Carboxylates, exposed backbone and nonpolar side chains lie side by side at this site, so a binder has to cover greasy surface while compensating the polar groups from which it displaces water. The target was a regulator of ribonuclease activity B domain-containing protein from Alphaproteobacteria, possibly just one domain of it, and the binder was an antibody Fv. All structures and effects described here were computed, and none came from experiment.

Target sequence: MSLFEDNATILRKIESDGNDLGSPRSIDFCHIFPDKISADAFAQVAETEGFAIAVEEVERETNPWDVTVSKEMTPTCSAITDTEERLDALARSYQGRADGWGFFNV

Starting Fv: VH: EVQLVQSGAEVKKPGASVKVSCKASGYTFLSYNMHWVRQAPGQGLEWIGYIRTNTGSTTYRRKFQGRVTMTADTSTSTVYMELSSLRSEDTAVYYCARSLHRPHFFDYWGQGTLVTVSS VL: DVQVTQSPSSLSASVGDRVTITCRSSQSLLDSFGINRLSWYLHKPGKAPQLLIYEASNRASGVPDRFSGSGSGTDFTLTISSLQPEDFATYYCQQSRKYPLTFGQGTKVEIK

In silico complex, binder last:
């Protein structure tokens, strides 16, 4: 199943649970990295692209650096999937990868 | 309505393993992380770790590293926590609790599962 | 690890009393977005914990307005403006600024 199809299924479920997906909201995109230098490099580029940044070290045996980047957008399947794919490609150029997305129920 | 329903109480001998289930309903399973927290008799709450349900990624508190395994079955909206090499100190009520990606606060909790480890 | 310490460990109070519980963190819980990563829970024996306050000062859905949270950085307070019979319980603060996530030792609120 494609990333788009996976995200469409998730968004349909969120909407069927009574959430309004027609309004912009802050969406979090999560990424993991092997070291602080790589995490910080990714975060700097994401910040120049208009994302708010949080970098945290966690107790994980591999890739112990979490970088969450956040942006207000209407949570359409195409917007989320395009953003997730773009950020995953960027994260992979710094030895990291995407680790999911989410937002608060509204 | 959001519900987290856990498996029933367990009695185990030292050295055994236990696997506790937490079945989620009433919300989008893949949009929330699942944490495990325990409370030993007369003690406070202790965080064990969590799993990201949409990726399977896990983060465990260091004292449990090597003894705990968390898994998610997305087809049944169920998270499992397995704790091995049980000791009497592992006697506790074990809770699952959900959170968003950030911040990690627990808006809904399971009813708890008592695990008793005794010889 | 970030330690969070509650005060007092227990207290006795009457229905209608104003109750104040403090939580002190060994490190600042303020994140880079200006958000305090502290929450408060109510816990009764035999029941699941219940979220009362998140991000230091926001009441969770369905929580009565007699519960309020305040504070920033390292010092936080939970206030119950007029204690009700259902409020006799153990209260926990929890930080989520750094891993591992940690809880305070708890404050038991008992009927006088």
């Amino acid at each position: 199943m494609s990333l788009f199809e996976d995200n469409a299924t998730i968004l349909r479920k969120i909407e069927s649970d009574g959430n309004d997906l027609g309004s912009p909201r802050s969406i979090d995109f999560c990424h993991i990295f092997p070291d602080k230098i790589s995490a910080d490099a990714f975060a700097q580029v994401a910040e120049t692209e208009g994302f708010a940044i949080a970098v945290e070290e966690v107790e994980r045996e591999t890739n112990p650096w979490d970088v969450t980047v956040s942006k207000e957008m209407t949570p359409t399947c195409s917007a989320i999937t395009d953003t997730e794919e773009r950020l995953d490609a960027l994260a992979r150029s710094y030895q990291g990868r995407a680790d999911g997305w989410g937002f608060f129920n509204v | 309505e959001v519900q987290l329903v856990q498996s029933g109480a367990e009695v185990k001998k030292p050295g055994a393993s236990v696997k506790v289930s937490c079945k989620a309903s009433g919300y989008t399973f893949l949009s929330y992380n699942m944490h495990w927290v325990r409370q030993a008799p007369g003690q406070g709450l202790e965080w064990i770790g969590y799993i990201r349900t949409n990726t399977g990624s896990t983060t465990y508190r260091r004292k449990f590293q090597g003894r705990v395994t968390m898994t998610a079955d997305t087809s049944t909206s169920t998270v499992y926590m397995e704790l091995s090499s049980l000791r009497s100190e592992d006697t506790a009520v074990y809770y699952c609790a959900r959170s968003l990606h950030r911040p990690h606060f627990f808006d809904y909790w399971g009813q708890g599962t008592l695990v008793t480890v005794s010889s | 690890d970030v330690q969070v310490t509650q005060s007092p460990s227990s207290l006795s109070a009457s229905v209608g009393d104003r109750v104040t519980i403090t939580c002190r963190s060994s490190q600042s819980l303020l994140d880079s977005f200006g958000i305090n990563r502290l929450s408060w829970y109510l816990h009764k024996p035999g029941k699941a914990p219940q979220l009362l306050i998140y991000e230091a000062s926001n009441r969770a859905s369905g929580v009565p307005d007699r519960f309020s949270g305040s504070g920033s950085g390292t010092d936080f307070t939970l206030t119950i403006s007029s204690l009700q019979p259902e409020d006799f319980a153990t209260y926990y603060c929890q930080q989520s600024r750094k891993y591992p996530l940690t809880f305070g030792q708890g404050t038991k609120v008992e009927i006088k």

The prefixes H: and L: mark the binder's heavy and light chains, and target residues have no prefix. Numbering runs sequentially along each chain and follows no antibody scheme. Each variant was made from, and compared with, the best design so far, called the baseline.

At the start, CDR-H1 lay against the target helix bearing I10, K13, I14 and D17. CDR-H2 gathered around D99, CDR-H3 reached D28 and the stretch from W101 to F104, and the light chain met A52 to A54, V58 and E59.

Bearing the H:R52K/L:Y99R substitutions, the binder was predicted to bind the target less strongly. H:R52 had rested against C30 and formed a salt bridge with D99, while L:Y99 had covered V58. Lysine keeps arginine's charge but lacks its flat, hydrogen-bonding head. The variant could not be placed reliably on the target, however, and neither edit could be blamed alone. Both were dropped.

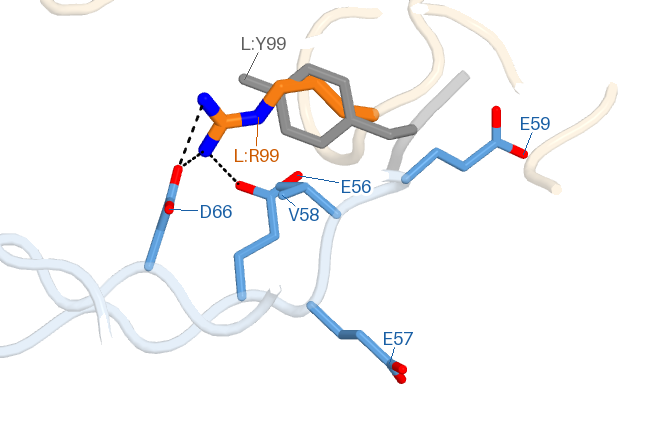
L:Y99R is shown near target E56 to E59 and D66, with the old side chain gray, the new one orange and the target's residues blue. Here and below, any dashes link polar atoms that lie close in one sampled model; only those that persist from model to model count as bonds in the text.

In the H:Y32F variant, the binder's modelled hold on the target was weaker. This CDR-H1 tyrosine had hydrogen-bonded to N105, and phenylalanine lacks its hydroxyl. Losing that bond was a plausible cause, though there was no dependable structure to confirm it. Tyrosine stayed.

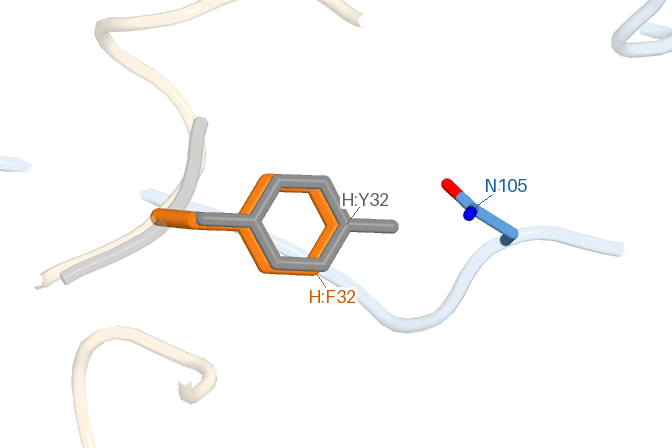
H:Y32F, laid onto the earlier design's pose, appears beside target N105.

The H:N54Q variant was predicted to leave this binder far better able to bind the target. In CDR-H2, asparagine had only grazed D99, G100 and W101. Glutamine, one methylene longer, lay against I10 and hydrogen-bonded to the W101 backbone, suggesting that the extra reach mattered. This became the baseline.

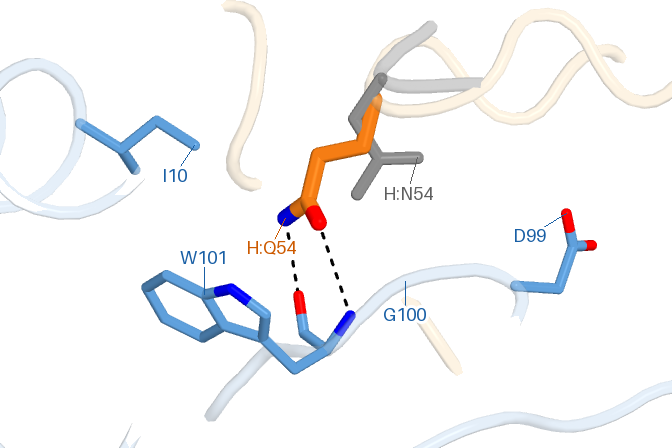
H:N54Q is shown with target I10, D99, G100 and W101.

Against that baseline, H:Q54W/L:R37K sharply lowered computed affinity for the target. The edits replaced both the glutamine engaging I10 and W101 and a CDR-L1 arginine that formed a salt bridge with E56. Tryptophan may have been too bulky, but with paired edits and no credible model of the complex, the cause remained open. Neither was kept.

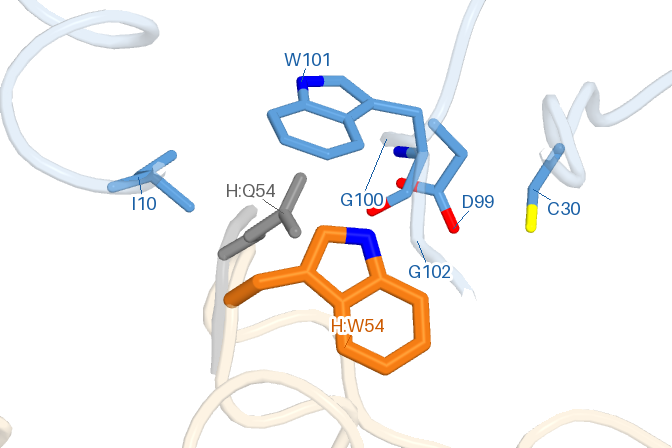
H:Q54W is shown with target I10, C30 and D99 to G102.

With H:Q54Y/L:Y99N, predicted binding suffered greatly. An aromatic ring again replaced H:Q54, while the light chain gave up the ring that covered V58. No trustworthy pose emerged. Crowding at heavy position 54 would fit both aromatic variants, though neither isolated it, and the baseline stood.

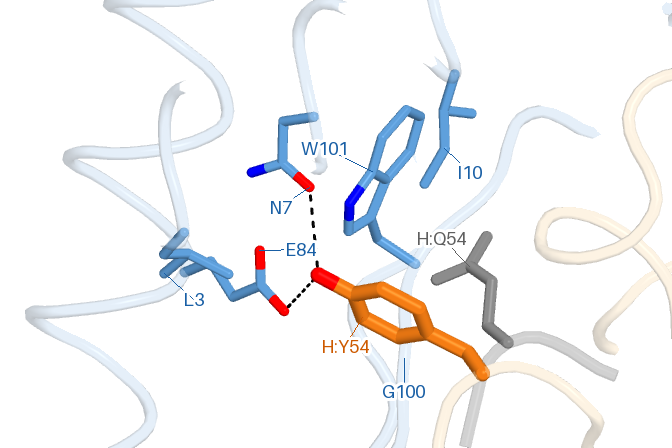
H:Q54Y is shown with target L3, N7, I10, E84, G100 and W101.

Bearing H:Y50D/H:Q54M, the binder was expected to bind with about unchanged strength. H:Y50 had only brushed R60 and D66, and aspartate found no lasting partner. Methionine traded glutamine's I10 contact and hydrogen bond for packing against G100 and W101, while H:R62 gained a salt bridge with E59. A long, flexible side chain may therefore have mattered more than the amide itself. The edits were not adopted.

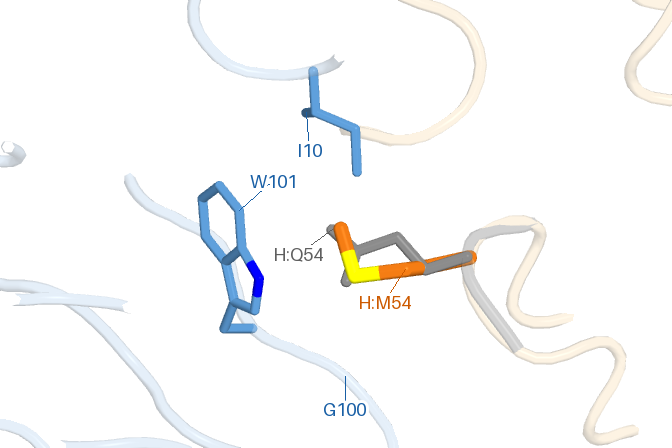
H:Q54M is shown with target I10, G100 and W101.

In the H:T55N variant, the binder's computed hold was weaker. Both side chains hydrogen-bonded to D99 from CDR-H2, but only threonine also nestled against it. Nearby, H:R52 lost a salt bridge with D66 and the H:T58 backbone lost a bond to R60, although new contacts formed with D99 and E59. Threonine's branched shape probably suited this spot better, and it stayed.

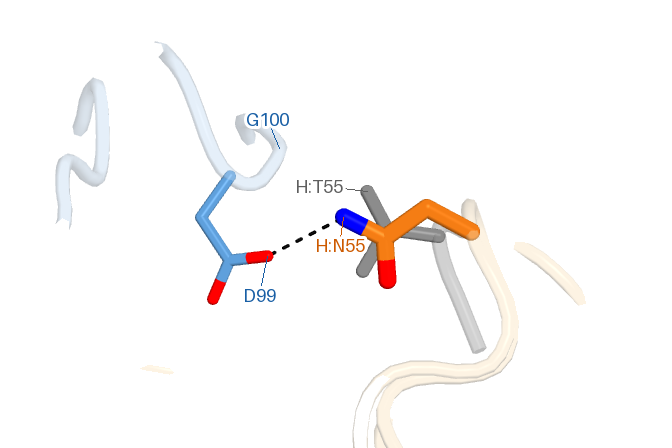
H:T55N is shown with target D99 and G100.

The H:S57K/L:F33V variant was predicted to leave the binder far less able to bind. Lysine gave up serine's hydrogen bond to D99 and lay against I32 and the likewise positive R60. In CDR-L1, phenylalanine had spread across A52, I53 and A54, whereas valine scarcely reached A52 and I53. H:Q54 also slipped off I10. Either edit could have done the damage, and both were discarded.

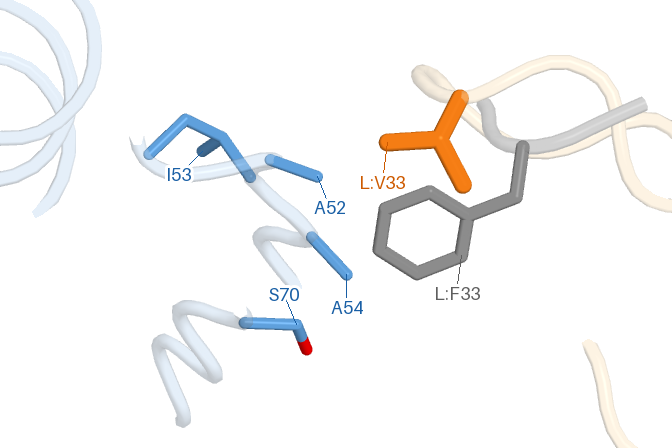
L:F33V is shown with target A52, I53, A54 and S70.

Relative to the baseline, H:L100Q raised predicted affinity. This CDR-H3 leucine had simply leaned on F104. Glutamine preserved that contact, extended it to N105 and hydrogen-bonded to both the backbone and side chain of N105. H:S31 and H:Y32 also gained contacts with that asparagine. The likely lesson is that a polar tip can add bonds while the methylenes behind it go on packing. The edit was carried forward.

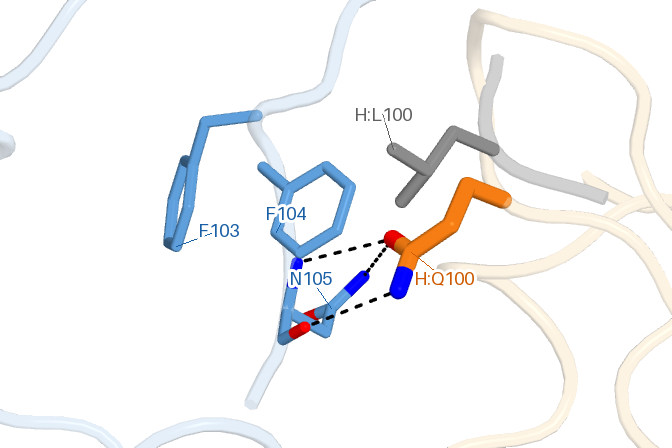
H:L100Q is shown with target F103, F104 and N105.

As for H:Q100Y, modelled binding was essentially unaffected. Tyrosine left N105, lay along D28 and G102 to F104, and hydrogen-bonded to D28 and the backbones of G102 and F103. Meanwhile H:S31 lost its contacts with I14 and N105. Gains and losses apparently cancelled, and glutamine stayed.

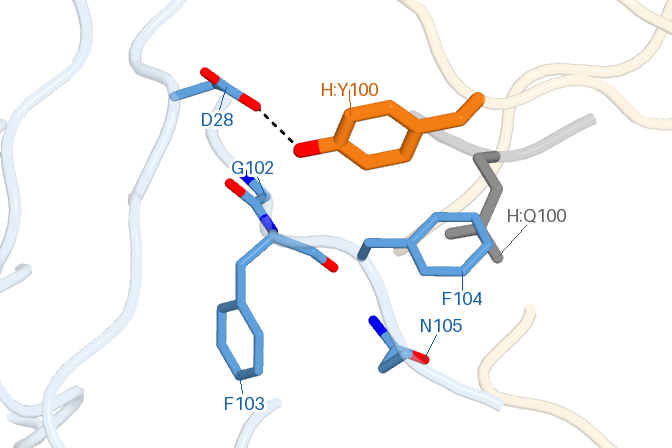
H:Q100Y is shown with target D28 and G102 to N105.

Bearing H:S31H/L:Y99H, the binder was predicted to bind more strongly. In CDR-H1, serine had touched I14 and bonded to N105 through its own backbone. Histidine still engaged both, and added packing against F103 and a hydrogen bond to its backbone. In CDR-L3, histidine kept tyrosine's V58 contact while also resting on E59 and bonding to its backbone. An imidazole can both pack and hydrogen-bond, which may have helped at either site. Both edits entered the baseline, with the credit undivided.

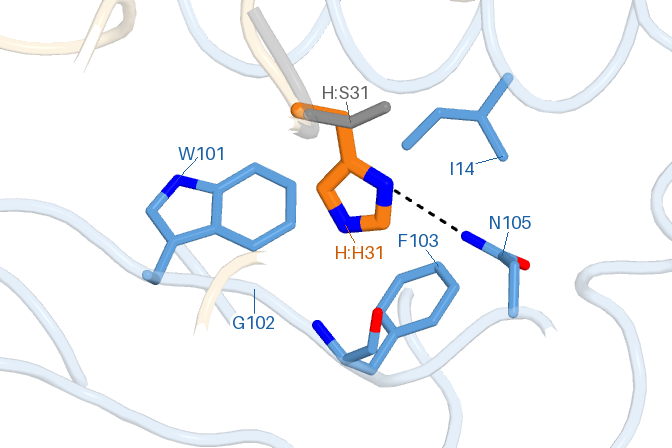
H:S31H is shown with target I14, W101, G102, F103 and N105.

In the L:P100K variant, the binder's computed hold was about unchanged. The CDR-L3 proline had sat against E59, which lysine hardly touched despite its complementary charge. Around it, H:R62 gained a salt bridge with E59 while H:T59 and H:Y60 lost contacts there, possibly an even exchange. Proline was retained.

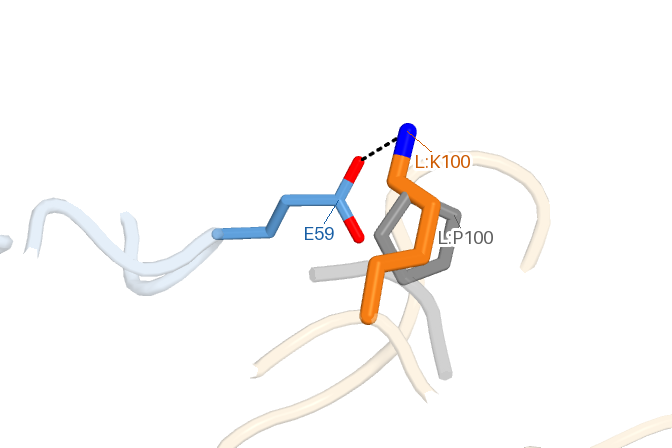
L:P100K is shown with target E59.

The H:H31F variant was expected to leave the binder about as able to bind as before. Phenylalanine lost the hydrogen bonds to F103 and N105, but kept the packing against I14 and F103 and extended it to W101 and G102. Broader ring contact seemed to make up for the polar bonds. Histidine remained.

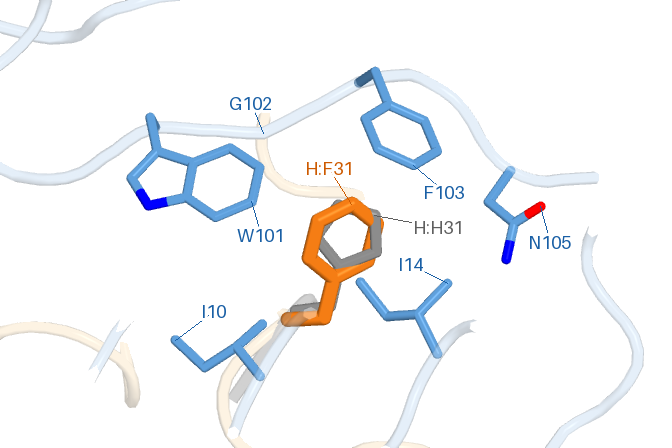
H:H31F is shown with target I10, I14, W101 to F103 and N105.

L:Y54G kept predicted affinity near baseline. This framework tyrosine had touched V106, at the end of the target chain, whereas glycine made no stable contact. H:H101 gained packing against F104, so the loss was perhaps minor or offset. The edit was not taken up.

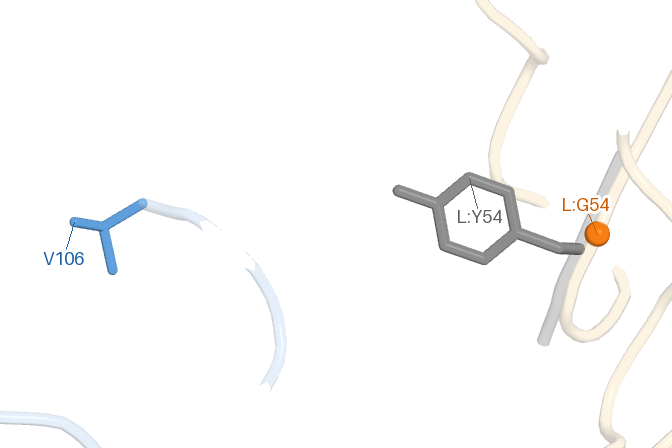
L:Y54G is shown with target V106.

With L:R97W, computed binding was largely unaffected. The CDR-L3 arginine had only skimmed E56, while tryptophan settled against it and L:S32 gained contact with A54. The contacts did not explain why this brought no benefit, and arginine stayed.

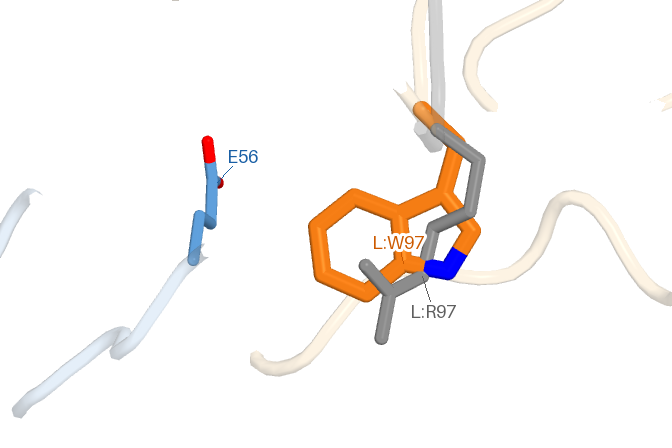
L:R97W is shown with target E56.

Bearing H:T28A/H:H104W, the binder was predicted to bind with much the same strength. In CDR-H1, alanine lost threonine's side-chain hydrogen bonds to D17 and the backbones of K13 and I14, yet kept the packing and its own backbone bond to D17. Those hydroxyl bonds may have offered little over bonds to water. Neither residue at heavy position 104 engaged the target consistently, and the baseline stood.

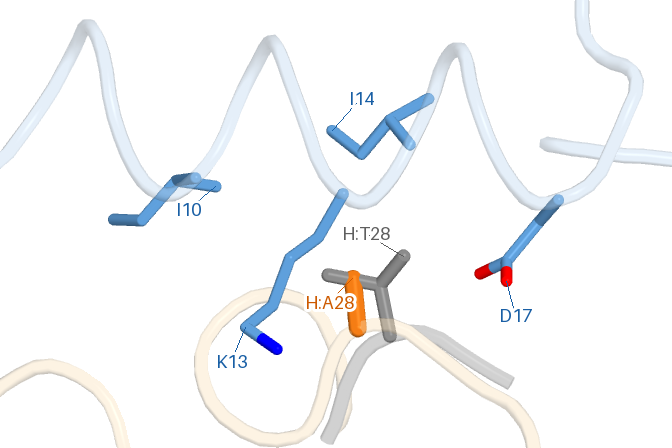
H:T28A is shown with target I10, K13, I14 and D17.

In the L:H99M variant, the binder's modelled hold was weaker. Methionine still covered V58 but lost both the packing against E59 and the bond to its backbone. H:R52 also lost some contact with D99, gaining a salt bridge with D66 but approaching the like-charged R60. This suggested that covering V58 was only part of histidine's contribution, and histidine was kept.

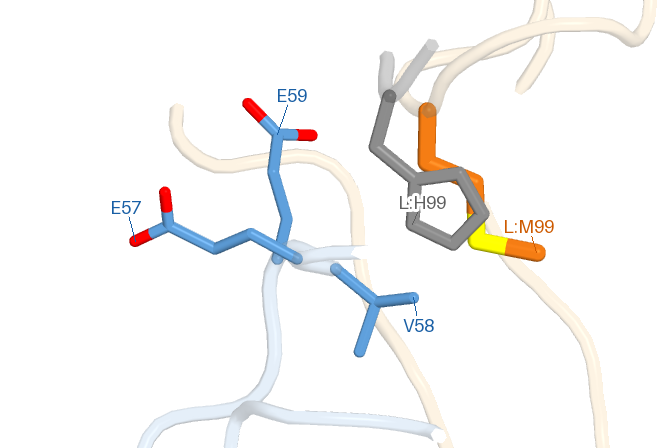
L:H99M is shown with target E57, V58 and E59.

The best design overall carried H:S31H/H:N54Q/H:L100Q/L:Y99H. It was predicted to bind far better than the start, and its interface was modelled with confidence.

Final Fv: VH: EVQLVQSGAEVKKPGASVKVSCKASGYTFLHYNMHWVRQAPGQGLEWIGYIRTQTGSTTYRRKFQGRVTMTADTSTSTVYMELSSLRSEDTAVYYCARSQHRPHFFDYWGQGTLVTVSS VL: DVQVTQSPSSLSASVGDRVTITCRSSQSLLDSFGINRLSWYLHKPGKAPQLLIYEASNRASGVPDRFSGSGSGTDFTLTISSLQPEDFATYYCQQSRKHPLTFGQGTKVEIK

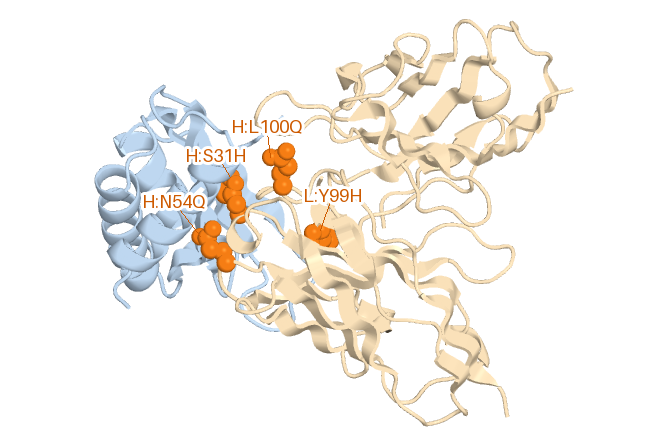
The whole final complex shows the target in pale blue and the binder in pale orange, with side chains that differ from the start as orange spheres.

For this target, the predictions favored side chains that both pack against and hydrogen-bond along the stretch from W101 to N105. Heavy position 54 did best with flexible reach, as from glutamine, and methionine was tolerated in a paired edit. Heavy position 100 favored packing with a polar tip, from glutamine or tyrosine, and heavy position 31 accepted a histidine or phenylalanine ring. At light position 99, histidine reaching the E59 backbone was preferred to methionine.

The predictions also favored keeping the H:Y32 hydroxyl beside N105 and H:T55 against D99. Evidence from paired edits, and so less certain, supported keeping H:R52 and H:S57 at D99, L:R37 at E56 and L:F33 over A52 to A54, and avoiding large aromatics at heavy position 54. H:H101 against W101 and H:R102 against D28 were part of the modelled interface but were never varied. Adding a positive charge beside E59 or extra bulk against E56 brought no predicted gain.